The target is a bacterial thiol-disulfide oxidoreductase, or possibly one domain of it. The site addressed here combines a short strand with neighboring loops and helices, and the binder is a nanobody of 126 residues.

Target sequence: MSLPDKPLLVYDGDCGFCRVWIARWRRTTGDRVEYAPYQEAAARFPEMPIERFRGAVQLVEPDGRWSAGAEAVFRSLAHAPGRGWGLWLYLRLPGFAPVSEWCYRRVARHRSALERITRWIGW

Starting nanobody: QVQLVESGGGLVQAGGSLRLSCAASGRTISDYNIGWFRQAPGKEREIVGAINLNFDSIYYADSVRGRVTISRDYAQNTVYLQMNSLKPEDTAVYYCAAERASPTSFSLAAAGYDYWGQGTQVTVSS

Modelled complex:
């Protein structure tokens, strides 16, 4: 596979909850991070099982770093000015990373319910 | 300060199998992502596969996918690379490399790894 020219976050394009969060993150990072649904981008990464993309967002960086889940979110946001604090906490604060990944998995598991709540509150 | 020693290389006929070992000392392998790289004469070092033990994720390069398996033995503090259906194109010096583990990430590039073994030669004759 070929590495992207800039950070590429791959998400589930059929997930309404995911699209809401991708829009928010895209506003924060601007052109510093590319966002693509796995339905379009998975062919670029034949080495990765499609199930990986369904279970969590994946980030591939130009230097070859591949990350997933909450780590991928914090790493993608760290490309925006002033937004590195989340990644710093993730890498340095004991317990932050396992809690963040646990929370991420719970959110991912309950996406349909969370999508409904998000629409009701206007988020 | 992890030290890595590769072993298990040698001469094998095309279609044969080899199992390479990467024995770690100084630290437990559970603290590290382990990558397998190879370098053929006149070529750049390329990834063969990598494992992130915390996320239980394994990557295999497209050139070897379906023919190699990465496994580990925590009691022996060792990571293995099982190579099957070997081709002459697989002839190279094989290296294991380590970087400090993170919960989900690993590097696909050699530059991301801080600790390297000395390498073991694999030669596949036709």
């Amino acid at each position: 596979m070929s590495l992207p020219d800039k950070p590429l976050l791959v998400y589930d394009g059929d997930c309404g909850f995911c699209r809401v969060w991708i829009a928010r993150w895209r506003r924060t990072t601007g052109d510093r991070v590319e966002y693509a649904p796995y339905q379009e981008a998975a062919a670029r990464f034949p080495e990765m099982p499609i199930e990986r993309f369904r279970g969590a967002v994946q980030l591939v960086e130009p230097d070859g770093r591949w990350s997933a889940g909450a780590e991928a979110v914090f790493r993608s946001l760290a490309h925006a000015p002033g937004r590195g604090w989340g990644l710093w906490l993730y890498l340095r604060l004991p317990g932050f990373a396992p809690v963040s990944e646990w929370c991420y998995r719970r959110v991912a598991r309950h996406r349909s319910a969370l999508e409904r709540i998000t629409r009701w509150i206007g988020w | 300060q992890v030290q890595l020693v590769e072993s298990g290389g040698g001469l094998v006929q095309a279609g044969g199998s080899l199992r390479l070992s990467c024995a770690a000392s100084g630290r437990t392998i559970s603290d590290y992502n382990i990558g397998w790289f190879r370098q053929a004469p006149g070529k750049e070092r390329e990834i063969v596969g990598a494992i992130n033990l915390n996320f239980d994720s394994i990557y295999y390069a497209d050139s070897v996918r379906g023919r190699v398996t990465i496994s580990r033995d925590y009691a022996q503090n060792t990571v293995y690379l099982q190579m099957n259906s070997l081709k002459p194109e697989d002839t190279a010096v094989y290296y294991c490399a380590a970087e400090r583990a993170s919960p989900t990430s690993f590097s696909l590039a050699a530059a991301g790894y801080d600790y390297w073994g000395q390498g073991t030669q694999v030669t596949v004759s036709s």

Numbering runs sequentially along each chain and follows no antibody scheme. At the start, the binder's CDR3 loop lies along target Gly64 to Ala68 and reaches helical Glu71, while CDR2 and the adjacent framework meet the target loop around Glu47. All structures here are modeled, so every effect on binding is a prediction, not a measurement. Each set of swaps is made on the working design, the best one so far.

Binder Tyr59, in CDR2, rests against target Met1, Glu47 and Met48. Is Tyr59Arg likely to make the binder stickier toward the target?

Prediction: No, likely less sticky. Arginine touches target Met48 and Trp66 but leaves Met1 and Glu47, forming no salt bridge. Binder Asp62 also loses target Glu47. A new hydrogen bond from binder Ser57 to target Arg52 apparently cannot compensate.

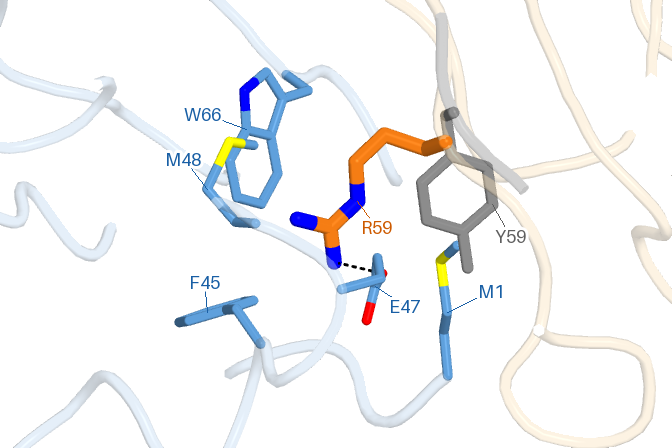
Tyr59Arg, with the old side chain gray, the new one orange, and target residues including Met1, Glu47, Met48 and Trp66 blue. The close-ups each come from a single predicted structure, whose polar contacts are dashed; the text counts only contacts that most of the models share.

Binder Asn33 in CDR1 grazes target Arg65, while in CDR3 Glu99 forms a salt bridge with it and Ser105 hydrogen-bonds to both it and target Glu71. Do Asn33Asp, Glu99Asp and Ser105Asn together leave the target bound more firmly?

Prediction: No, far less firmly. The model finds no reliable placement for the binder. A shorter acid at 99 may fail to reach target Arg65, but the three effects cannot be separated.

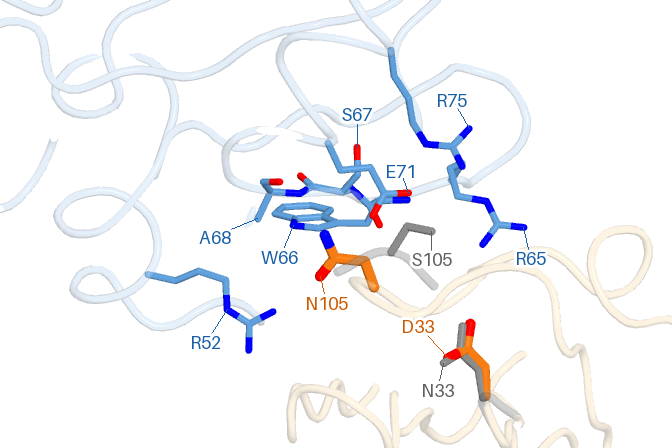
Ser105Asn and Asn33Asp laid onto the earlier pose, with target Arg65, Ser67 and Glu71.

In CDR3, Pro103 touches target Tyr90, Thr104 hydrogen-bonds to target Ala68 and Glu71, and Ser105 also bonds to Glu71. How does combining Pro103Asp, Thr104Lys and Ser105Gln change affinity?

Prediction: Probably lowers it sharply. No trustworthy complex emerges. Replacing a rigid proline and two small hydroxyl residues plausibly disrupts the loop's fit around target Glu71.

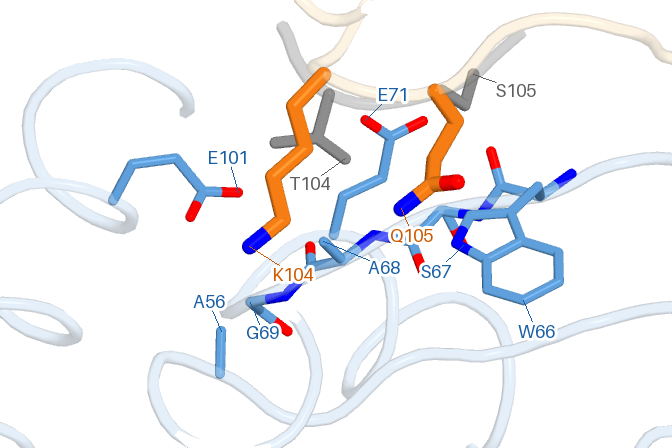
Ser105Gln and Thr104Lys laid onto the earlier pose, with target Ala68, Glu71 and Glu101.

Binder Ser57, in CDR2, only brushes target Arg52. Does Ser57Leu leave binding intact?

Prediction: Yes, essentially untouched. Leucine is just as peripheral, which may explain the tolerance. Binder Thr104 gains hydrogen bonds to target Ala68 and Glu101, while Ser105 loses its packing against target Arg65. The swap is not kept.

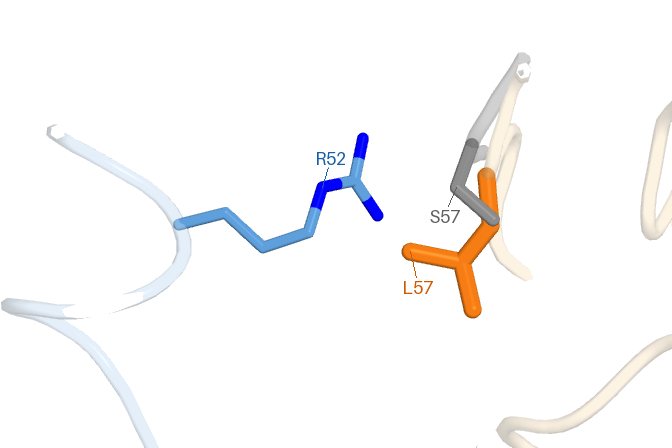
Ser57Leu beside target Arg52.

Binder Phe106, in CDR3, lies against target Trp66 and pairs with its backbone; Ser57 and Gly112 merely skim target Arg52 and Arg65, respectively. Might a design with Ser57Tyr, Phe106Met and Gly112Tyr be expected to bind more poorly?

Prediction: Yes, much poorer binding is expected. Tyr57 reaches target Met48 and Arg52, and Tyr112 reaches target Asp63 and Arg65. Met106 keeps the backbone bond but no longer presses against Trp66, and binder Pro103 leaves target Tyr90. Losing the ring at 106 may outweigh the gains, though this design does not isolate it.

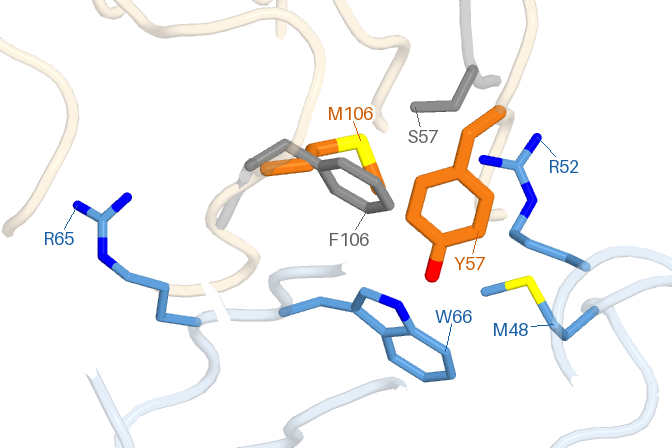
Phe106Met and Ser57Tyr with target Met48, Arg52, Arg65 and Trp66.

Binder Ser107, in CDR3, sits at the fringe of target Asp63, Gly64 and Arg65. What is your best estimate: does Ser107Asp strengthen, weaken or preserve binding?

Prediction: Weakens, by this estimate. Aspartate forms a salt bridge with target Arg65 but also approaches the like-charged Asp63. Repulsion, or the added bulk, may cost more than the bridge returns.

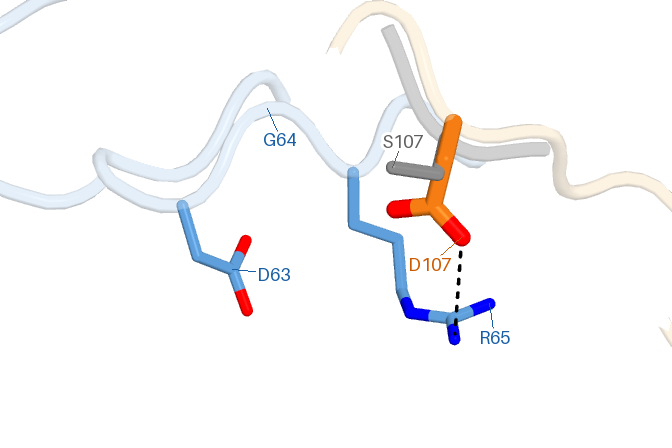
Ser107Asp with target Asp63, Gly64 and Arg65.

Binder Leu53, in CDR2, has no lasting contact with the target. Is Leu53Pro likely to make the binder stickier?

Prediction: Yes, likely stickier. Proline also stays clear of the target, and binder Ser105 loses its packing against target Arg65, so contacts do not explain the gain. Proline restricts the backbone and may steady the loop. Leu53Pro joins the working design.

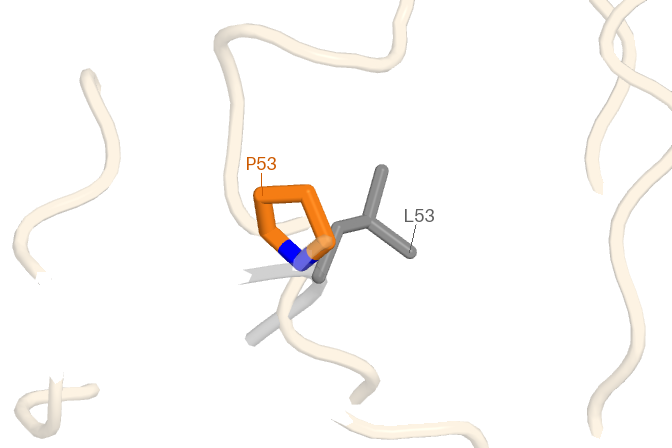
Leu53Pro, with no target residue near enough to draw.

Its neighbor Asn54 likewise makes no consistent target contact. Does Asn54Gly leave the target bound more firmly than the working design does?

Prediction: No, less firmly. No change in contacts accounts for this. Glycine allows many more backbone conformations and may loosen CDR2.

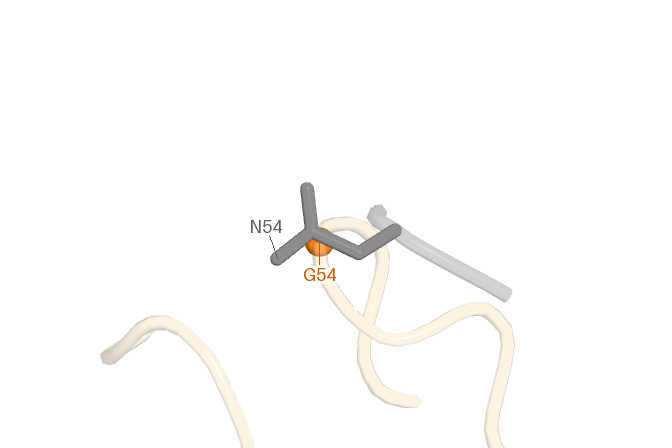
Asn54Gly, with no target residue within drawing range.

Binder Ser107 now lightly touches target Gly64 and Arg65. How does Ser107Thr change affinity for the target?

Prediction: Probably lowers it greatly. Threonine settles against target Arg65, which hardly explains so large a loss. Since aspartate also fares worse, this position may have little room for anything larger than serine.

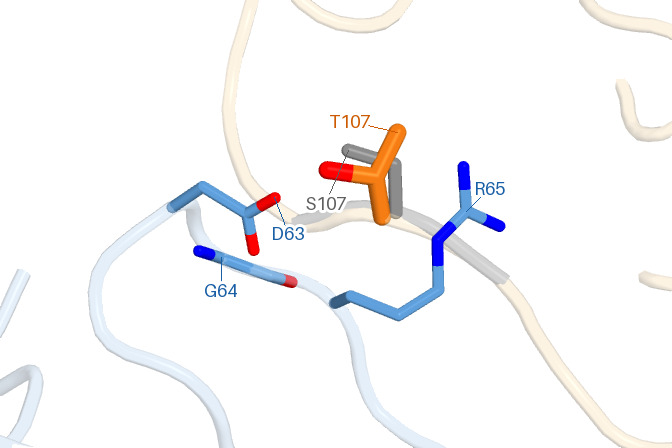
Ser107Thr with target Asp63, Gly64 and Arg65.

Binder Ala111, in CDR3, does not steadily engage the target. Does Ala111Gly leave binding intact?

Prediction: Yes, essentially unchanged. Glycine makes no regular contact either, suggesting that the methyl group matters little. The working design retains alanine.

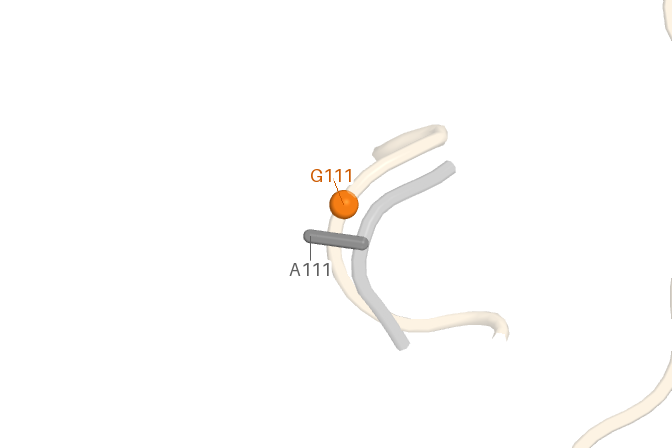
Ala111Gly, with no target residue close enough to show.

In the working design, Tyr59 lies against target Glu47 and Met48. Might the Tyr59Phe variant be expected to bind more poorly?

Prediction: No; binding should be similar. Phenylalanine keeps target Glu47 and trades Met48 for Met1. The tyrosine hydroxyl seems dispensable, but the swap is not carried forward.

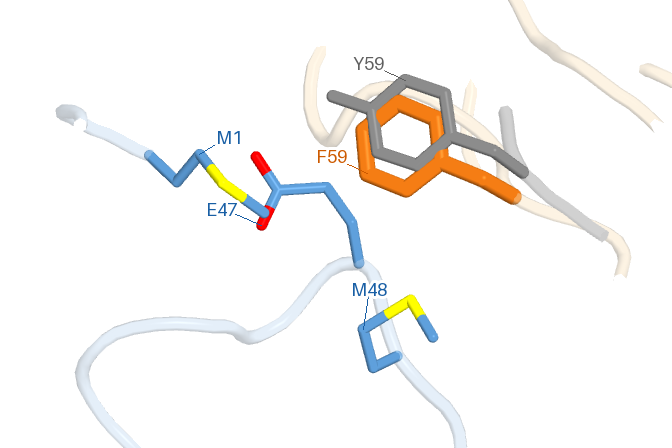
Tyr59Phe with target Met1, Glu47 and Met48.

Binder Ser102 and Ser105 both hydrogen-bond to target Glu71, and Phe106 nestles against target Met48 and Trp66. Would you estimate that Ser102Leu, Ser105Arg and Phe106Leu together strengthen, weaken or preserve binding?

Prediction: They weaken it severely, by this estimate. The binder's placement is too uncertain to read contacts from. Removing two hydroxyls and an aromatic ring probably strips away much of CDR3's grip.

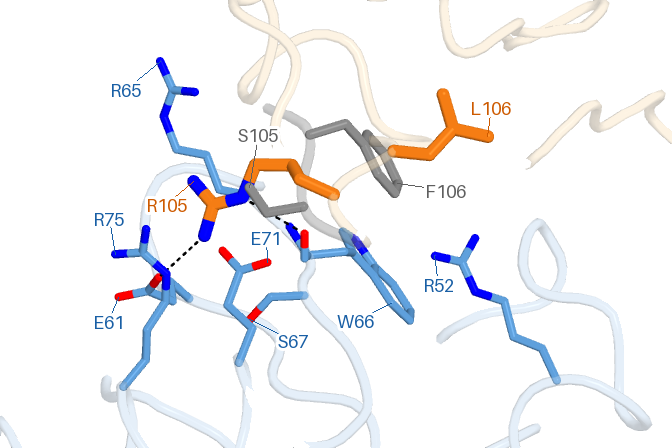
Ser105Arg and Phe106Leu with target Arg65, Trp66, Ser67 and Glu71.

Binder Ile58, in CDR2, grazes target Met48 and Arg52; Ser105 bonds to target Arg65 and Glu71; and Phe106 touches target Met48 and Trp66. Are Ile58Tyr, Ser105Tyr and Phe106Trp likely to make the binder stickier?

Prediction: No, likely far less sticky. Tyr58 remains marginal and Trp106 adds target Arg52. Tyr105 leans on target Arg65, Glu71 and Arg75 without serine's hydrogen bonds. Binder Phe55 gains packing while Tyr59 loses it. Bulk may be a poor substitute for the polar bonds, although no single swap can be blamed.

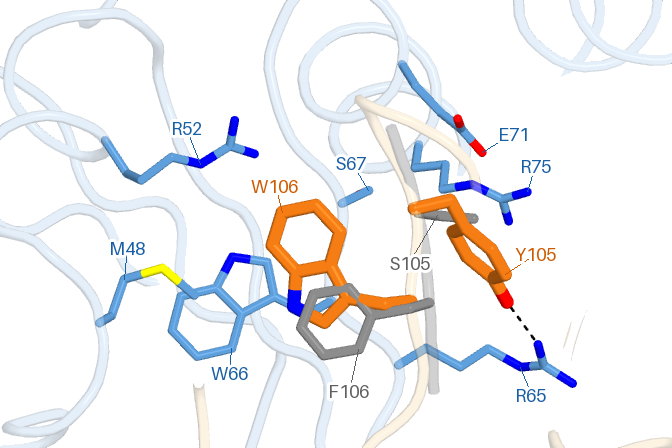
Phe106Trp and Ser105Tyr with target Met48, Arg52, Arg65, Trp66 and Glu71.

Binder Asn52, in CDR2, has no persistent target contact. In your view, does Asn52Ile leave the target bound more firmly?

Prediction: Yes, more firmly. Isoleucine makes no steady contact itself, but the pose shifts. The backbone of binder Asn54 now bonds to target Arg52, and Phe55 meets target Met48 and Arg52, while binder Tyr59, Asp62 and Arg65 give up some contact with target Pro46 to Met48. The benefit seems indirect, through a reseated CDR2. Asn52Ile joins Leu53Pro in the working design.

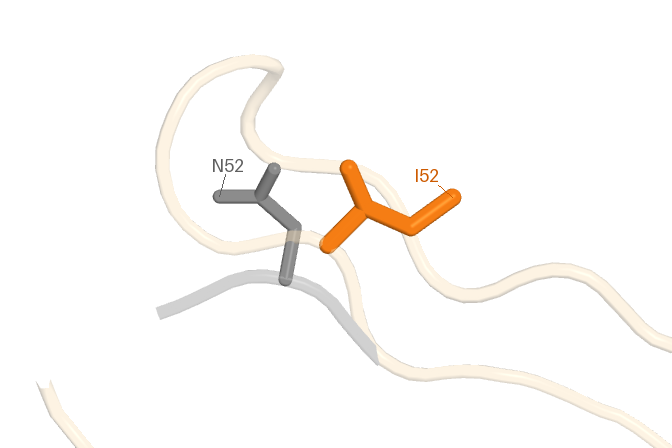
Asn52Ile, with the old binder laid onto the new pose and no target residue near enough to draw.

Binder Tyr59 now touches target Met1 and Glu47, Ser105 bonds to target Arg65 and Glu71, and Phe106 rests on target Met48 and Trp66. How do Tyr59Gly, Ser105Asn and Phe106Tyr change affinity?

Prediction: They probably lower it steeply. Gly59 scarcely reaches target Glu47, Tyr106 keeps its packing but loses a backbone hydrogen bond to target Arg65, and binder Asn54 releases target Arg52. Asn105 preserves both hydrogen bonds, so suspicion falls more on the other two swaps.

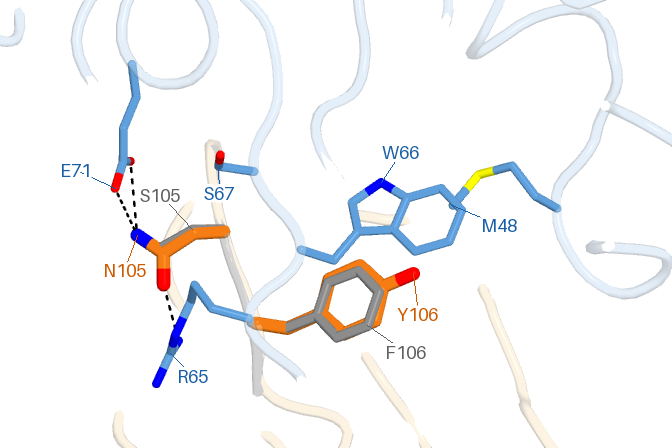
Ser105Asn and Phe106Tyr with target Met48, Arg65, Trp66 and Glu71.

Besides touching target Met48 and Trp66, binder Phe106 bonds through its backbone to target Arg65 and Trp66. Does Phe106Trp alone leave binding intact?

Prediction: No, it should greatly impair binding. Tryptophan keeps the backbone bonds and the Trp66 contact but loses target Met48, and binder Phe55 leaves target Ala68, although Leu108 gains packing on target Gly64. With methionine, leucine and tyrosine also appearing only in much poorer designs, this spot seems shaped for phenylalanine.

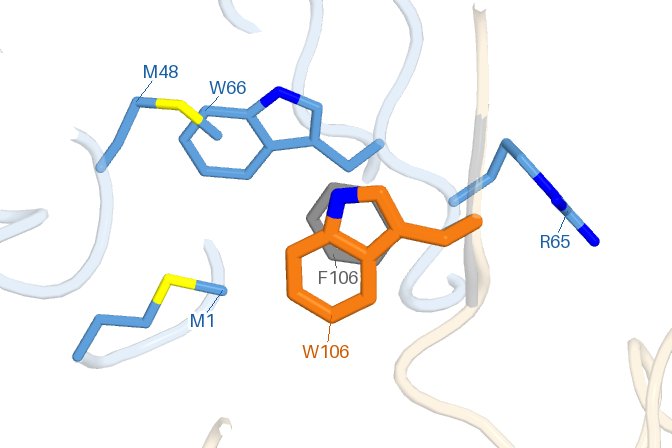
Phe106Trp with target Met1, Met48, Arg65 and Trp66.

Binder Ser57 now hydrogen-bonds to the backbone of target Glu47, Tyr59 touches target Met1 and Glu47, and Ser105 bonds to target Arg65 and Glu71. Might a design with Ser57Tyr, Tyr59Thr and Ser105Asn be expected to bind more poorly?

Prediction: No; it should bind better. Tyr57 covers target Glu47 and Met48, Thr59 hydrogen-bonds to Glu47, and Asn105 keeps serine's bonds while adding packing against Glu71. In the framework, binder Ile47 and Tyr60 reach target Met1 and binder Arg65 meets target Pro46, though Phe55 in CDR2 leaves target Trp66. Moving the ring from 59 to 57 may let the framework approach, but the credit belongs to the set. All three swaps are kept.

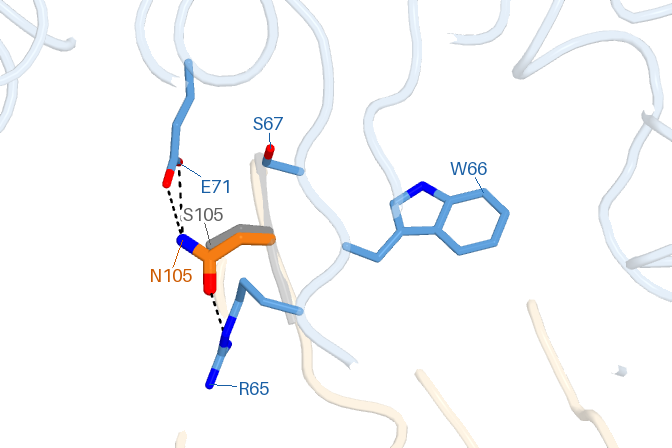
Ser105Asn with target Arg65, Trp66, Ser67 and Glu71.

The best design overall carries Asn52Ile, Leu53Pro, Ser57Tyr, Tyr59Thr and Ser105Asn. It is predicted to bind far better than the starting nanobody, and its interface is modeled with confidence.

Final sequence: QVQLVESGGGLVQAGGSLRLSCAASGRTISDYNIGWFRQAPGKEREIVGAIIPNFDYITYADSVRGRVTISRDYAQNTVYLQMNSLKPEDTAVYYCAAERASPTNFSLAAAGYDYWGQGTQVTVSS

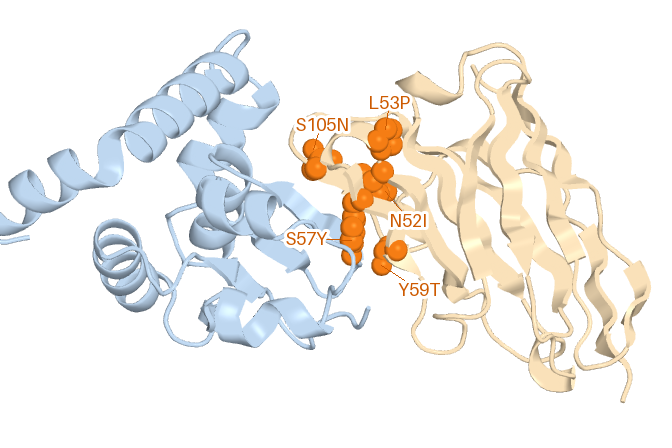
The whole final complex, with the target pale blue, the binder pale orange and the side chains that differ from the start as orange spheres.

The predictions favor a binder whose CDR3 pairs backbone to backbone with the target strand, through binder Thr104, Phe106 and Leu108. They favor compact hydrogen-bonding side chains facing target Glu71, namely threonine at 104 and serine or asparagine at 105, along with phenylalanine at 106 against target Met48 and Trp66, and serine at 107. Binder Glu99 supplies a salt bridge to target Arg65, though it is never tested alone.

In CDR2, they favor isoleucine at 52 and proline at 53, which seem to shape the loop that presents Phe55 and Asp56 to target Arg52. An aromatic ring at 57 together with a small hydroxyl residue at 59 appears to suit the target loop at Glu47 and Met48. The predictions weigh against glycine at binder position 54, arginine at 59, replacing Phe106 and enlarging Ser107. Long or bulky residues at 104 and 105 also look unfavorable, although that evidence comes only from combined swaps.